# Reading a minibinder's interface with FleN

The binder covers a mostly helical surface of FleN, a bacterial regulator of flagellar synthesis, where hydrophobic side chains lie among threonines and charged residues. This 79-residue minibinder meets it mainly through its own helices 3 and 4.

Target sequence: MVKNNGTLSLSVISGKGGVGKTSLALNLAFGLHSMNMNTLLVDCDLGLANLDVMLGVTPGKNIHDVLKRGLSLEETVCRLEKGGLDLIPSASGMVGVPELDEDRRLFIIEKLNNFLSDYRFLIMDLGAGIGPTVLSFARMTHRRVVVVTPEPTSLTDAYALIKVLFMKHGVADFDVLVNMARSEEEAVAGYERIRAACEKFLDLPVRYLGHVHRDDTVSESVRRQKALLKYAPQSPAAKDIARILERLSEMRADAREDIAGVPPLSNDGTG

Starting binder: MKFKSYEEIIEYLEEKAKNGEDVDIDDLLEAFGKLKENVIKALKAIFGDKFDEDNFILKNPDSSQVKDFGELMKIIYSP

All structures and binding outcomes here are computed, not measured. Each variant is compared with its parent, the best design so far.

## Variant 1

Problem: What happens with proline in place of the binder's Ala45 (helix 3) and valine in place of Ile76 (helix 4)?

Solution: Predicted binding is weaker, with no reliable pose. In the parent, Ala45 rests on the target's Tyr159 and Ile76 on Pro152, Leu155 and Arg193. Proline may distort the helix and valine may reach too little, but their effects cannot be separated.

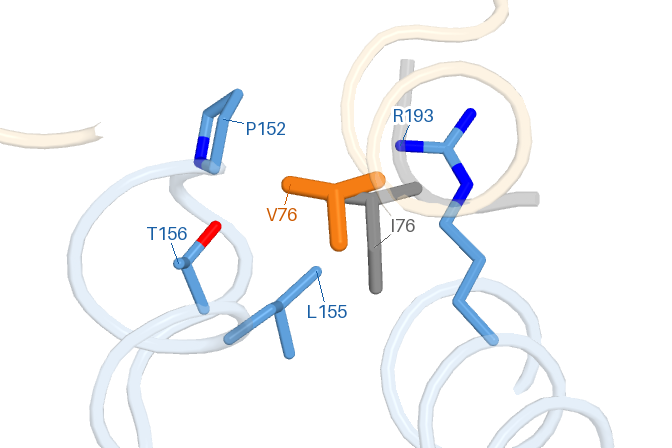
Valine in place of Ile76 near Pro152, Leu155 and Arg193, with the old side chain gray, the new one orange and target residues blue. The close-ups each come from a single predicted structure, whose polar contacts are dashed; the text goes by what most predictions agree on, which may be fewer bonds.

## Variant 2

Problem: How does phenylalanine in place of Asp68, in helix 4, fare?

Solution: It comes out behind in the prediction. Aspartate lies against the target's Phe201, but a second aromatic ring there yields no trustworthy pose, perhaps because it is too bulky.

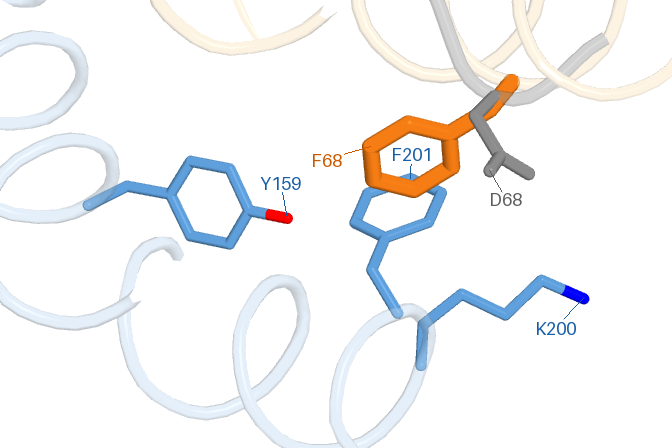
Phenylalanine in place of Asp68, overlaid on the parent's pose near Tyr159, Lys200 and Phe201.

## Variant 3

Problem: What does glutamate in place of Asp22, in a loop, do?

Solution: Predicted binding is essentially unchanged, so the parent stays. Both residues are acidic, and neither touches FleN consistently.

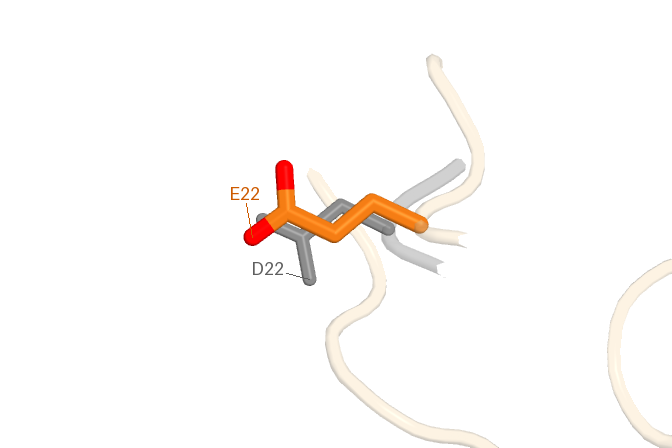
Glutamate in place of Asp22, with no target residue close enough to show.

## Variant 4

Problem: What follows from isoleucine in place of Lys41 (helix 3) and methionine in place of Ile76?

Solution: The pair comes out ahead in the prediction and becomes the parent. Ile41 keeps lysine's packing on the target's Thr153, Thr156 and Asp157 but loses the salt bridge to Asp157. Met76 trades Pro152 for Tyr159 while keeping Leu155 and Arg193. Elsewhere, the binder's Ile75 leaves Lys200 and its Tyr77 loses a hydrogen bond to Thr156. Flexible methionine may fit better, though neither swap can be credited alone.

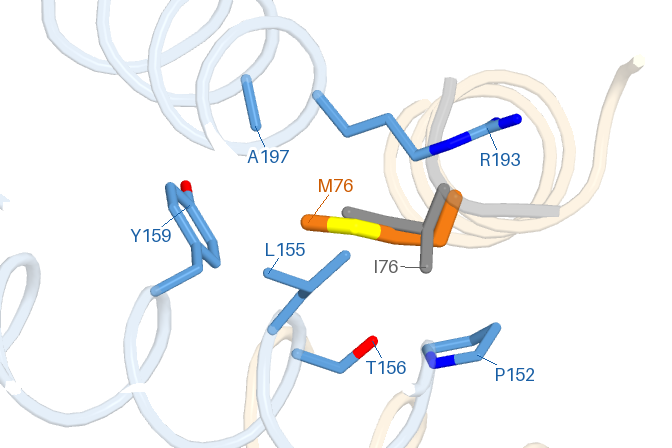
Methionine in place of Ile76 near Pro152, Leu155, Tyr159 and Arg193.

## Variant 5

Problem: How does phenylalanine in place of Met76 compare?

Solution: By the model, this variant is less likely to bind, and its placement is uncertain. A rigid ring may not settle among the target's Leu155, Tyr159 and Arg193 as methionine does.

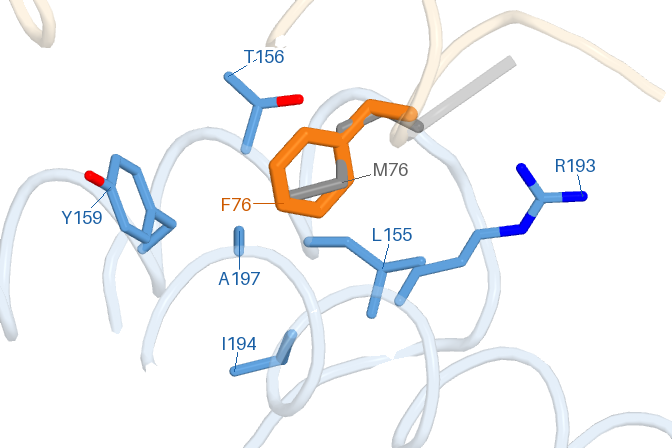
Phenylalanine in place of Met76 near Leu155, Tyr159 and Arg193.

## Variant 6

Problem: What comes of threonine in place of Ile41 and alanine in place of Ile75, in helix 4?

Solution: Predicted binding is far weaker, with no dependable pose. Ile41 covers the target's Thr153, Thr156 and Asp157, while Ile75 spans Arg193, Ala196, Ala197 and Phe201. Both swaps remove hydrophobic surface, so either could be responsible.

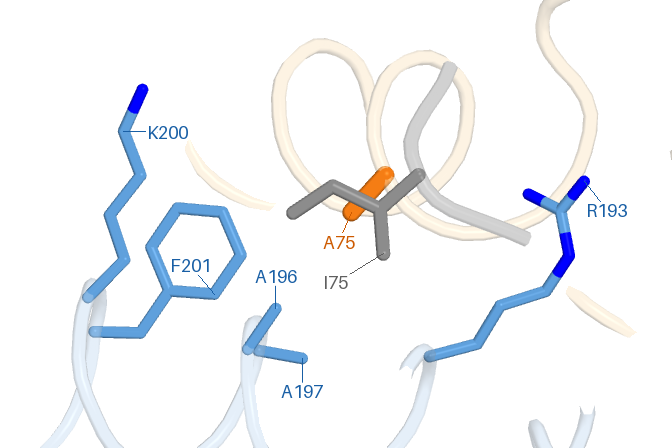
Alanine in place of Ile75 near Arg193, Ala196, Ala197 and Phe201.

## Variant 7

Problem: What about leucine in place of Asp68?

Solution: The variant falls far behind in the prediction and has no convincing pose. Leucine might seem a natural partner for the target's Phe201, but this result and Variant 2 suggest that the position prefers something small or charged.

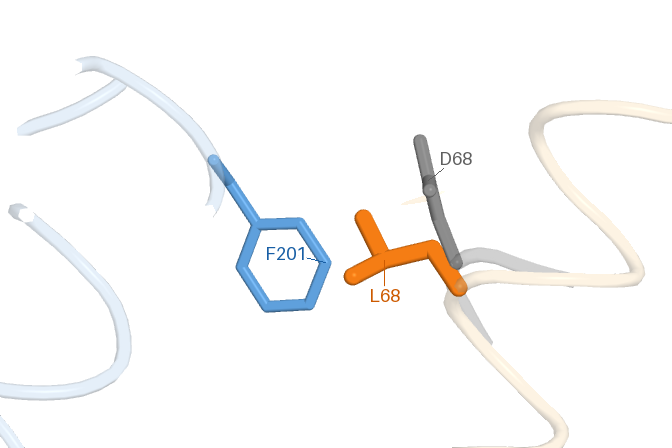
Leucine in place of Asp68, overlaid on the parent's pose beside Phe201.

## Variant 8

Problem: What results from leucine in place of Ala42 (helix 3) and tyrosine in place of Asp68?

Solution: The model finds binding much less likely and cannot place the binder reliably. Ala42 only grazes the target's Thr156, and leucine may crowd it. Tyrosine again replaces the aspartate beside Phe201 with something larger and uncharged. Either could contribute.

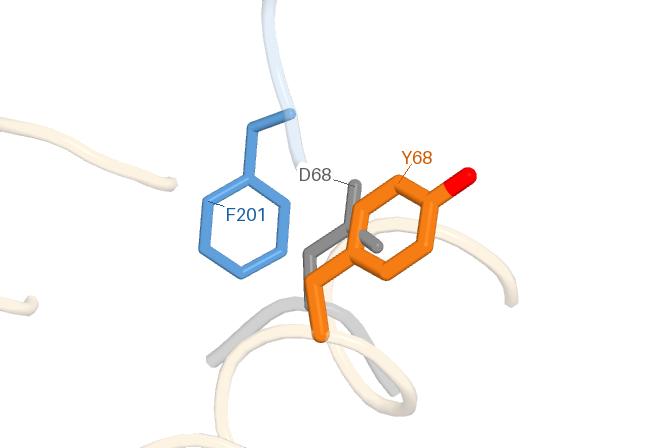
Tyrosine in place of Asp68, overlaid on the parent's pose beside Phe201.

## Variant 9

Problem: How do phenylalanine in place of Met76 and valine in place of Tyr77, both in helix 4, fare together?

Solution: They come out behind in the prediction, without a settled pose. Valine removes the ring that rests on the target's Pro152, but Phe76 is already unfavorable alone, so valine's share is unknown.

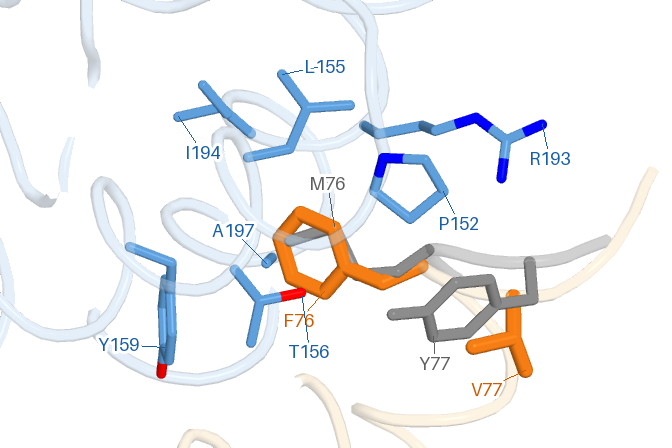
Phenylalanine and valine in place of Met76 and Tyr77, near Pro152, Leu155, Tyr159 and Arg193.

## Variant 10

Problem: What is the effect of valine in place of Ile75?

Solution: Predicted binding weakens. Valine keeps the packing and backbone hydrogen bond with the target's Arg193 but no longer reaches Ala196, Ala197 or Phe201. The binder's Glu71 also loses a salt bridge to Lys200. Isoleucine's extra carbon seems necessary to span this hydrophobic patch.

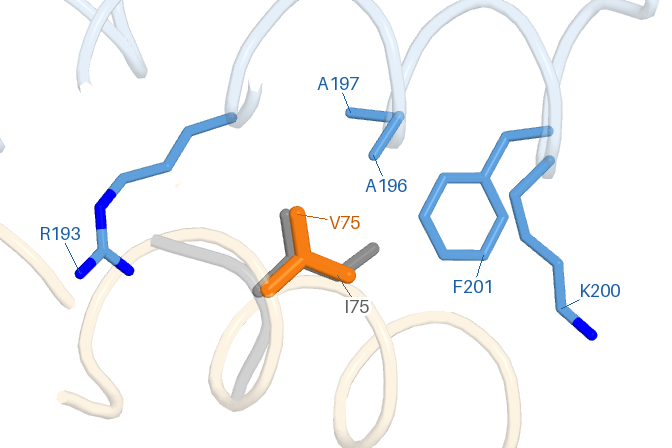
Valine in place of Ile75 near Arg193, Ala196, Ala197 and Phe201.

## Variant 11

Problem: What happens with arginine in place of Ile41?

Solution: Predicted binding is stronger, and the swap is carried forward. Arginine drops the contact with the target's Thr156, still packs on Thr153 and Asp157, and restores the salt bridge to Asp157. That pairing apparently outweighs any repulsion from the target's nearby Lys16.

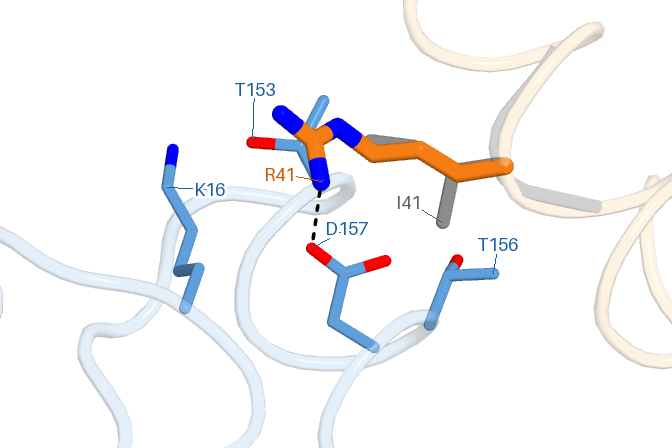
Arginine in place of Ile41 near Lys16, Thr153, Thr156 and Asp157.

## Variant 12

Problem: What does tyrosine in place of Pro79, the binder's last residue, do?

Solution: The variant is about level in the prediction and is not kept. Proline only brushes the target's Arg193, and tyrosine finds no lasting partner. The binder's Ile75 and Ser78 lose their backbone hydrogen bonds to Arg193, at little apparent cost.

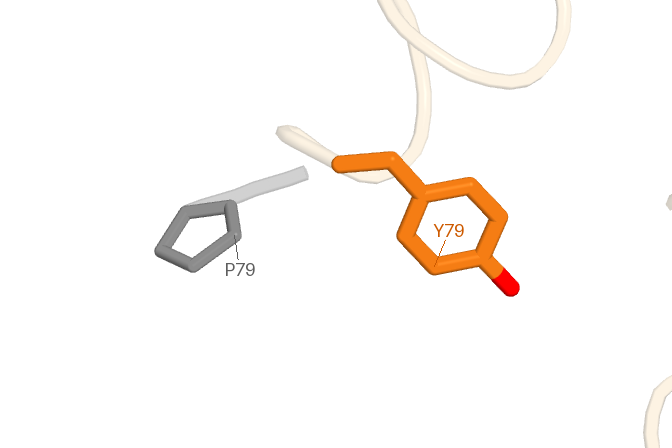
Tyrosine in place of Pro79, with the parent overlaid on the new pose and no target residue close enough to show.

## Variant 13

Problem: How does alanine in place of Leu72, in helix 4, compare?

Solution: Binding becomes far less likely, by the model, and no clear pose emerges. Leucine sits against the target's Tyr159 and Phe201; a lone methyl group probably leaves a gap between those rings.

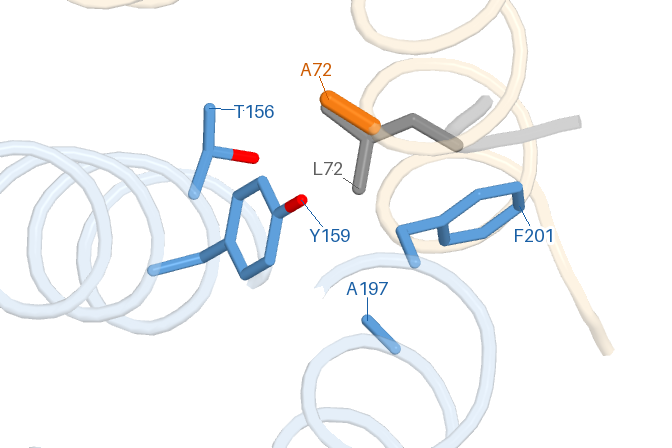
Alanine in place of Leu72 near Tyr159 and Phe201.

## Variant 14

Problem: What follows from alanine in place of Asn38 (helix 3) and phenylalanine in place of Leu72?

Solution: This variant comes out ahead in the prediction and becomes the parent. Phe72 keeps the target's Tyr159 and Phe201 and adds Thr156 and Ala197. Ala38 skims Pro152 and Thr153, as asparagine did, and also Thr156. The binder's Tyr77 regains its hydrogen bond to Thr156, and Ile75 gains packing on Lys200 as Glu71 loses it. Fuller aromatic packing is a plausible cause, but neither swap is tested alone.

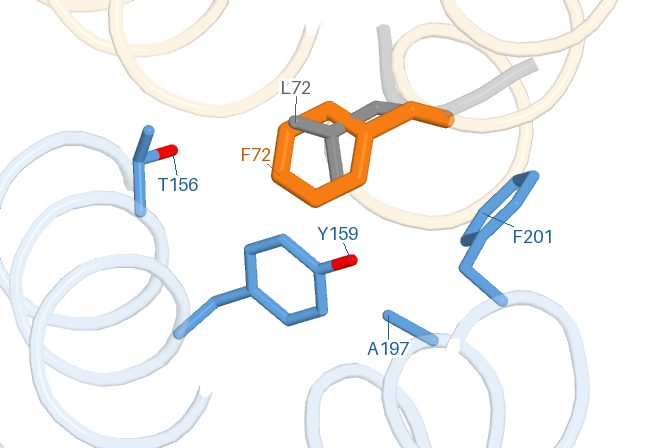
Phenylalanine in place of Leu72 near Thr156, Tyr159, Ala197 and Phe201.

## Variant 15

Problem: In this parent, how does phenylalanine in place of Met76 fare?

Solution: Predicted binding is much weaker. The ring keeps the target's Leu155 and Arg193 and adds Thr156, Tyr159, Ile194 and Ala197, while the binder's Tyr77 gains packing on Thr156. However, the backbone hydrogen bond from position 76 to Arg193 disappears. Glu71 also loses Phe201, Phe72 loses Ala197, and Ile75 loses Lys200. The ring seems to make room at its neighbors' expense.

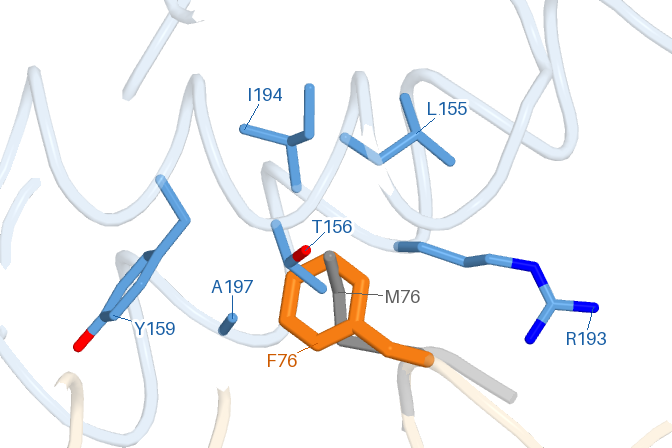
Phenylalanine in place of Met76 near Leu155, Tyr159, Arg193, Ile194 and Ala197.

## Variant 16

Problem: What comes of proline in place of Ser63, in helix 4?

Solution: The model finds this variant more likely to bind, and it is kept. Neither residue touches FleN consistently, so contacts do not explain the gain. Proline might stiffen the local backbone.

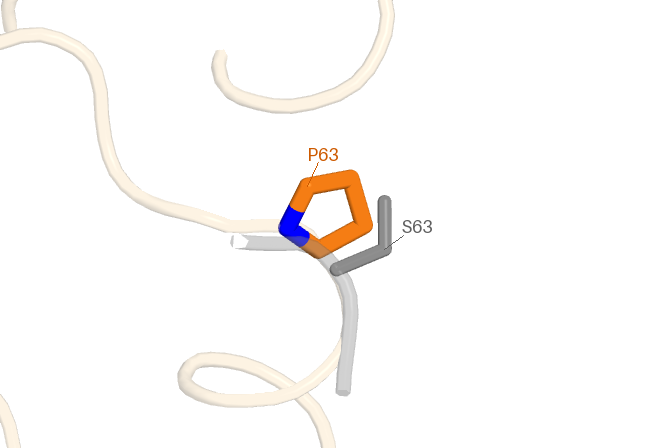
Proline in place of Ser63, with no target residue close enough to show.

## What FleN wants from a binder

Variant 16 is the best design overall, far ahead of the start in the prediction and with a confidently modelled interface. It carries Ala38, Arg41, Pro63, Phe72 and Met76.

Final binder: MKFKSYEEIIEYLEEKAKNGEDVDIDDLLEAFGKLKEAVIRALKAIFGDKFDEDNFILKNPDPSQVKDFGEFMKIMYSP

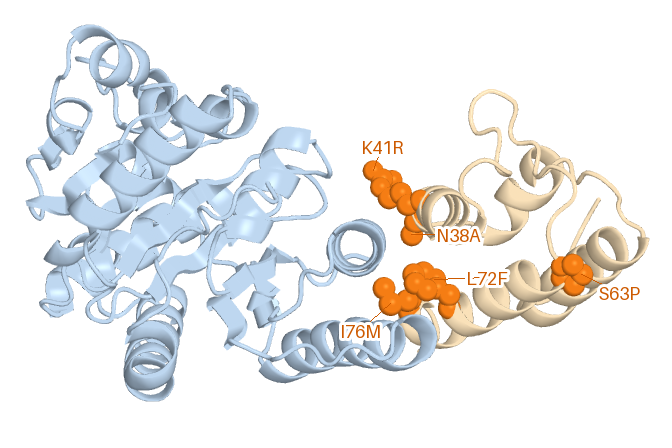
The final complex, with FleN pale blue, the binder pale orange and side chains that differ from the start as orange spheres.

The predictions favor a fitted hydrophobic face on the binder's helix 4. Position 72 suits a large side chain, here phenylalanine, against the target's Tyr159 and Phe201. Position 75 needs isoleucine's reach across Ala196, Ala197 and Phe201, and position 76 suits flexible methionine beside Leu155 and Arg193.

Polar contacts surround this core. On helix 3, the predictions favor arginine at position 41, paired with the target's Asp157. The final model also links the binder's Glu71 to Lys200, Tyr77 to Thr156, and the backbone of Ala45 to Lys163. Away from the interface, proline is favored at position 63.

The predictions argue against shrinking positions 72 or 75, putting phenylalanine at 76, or replacing Asp68 with a large hydrophobic residue. Extra contacts seem to help only when the neighboring side chains can keep their fit.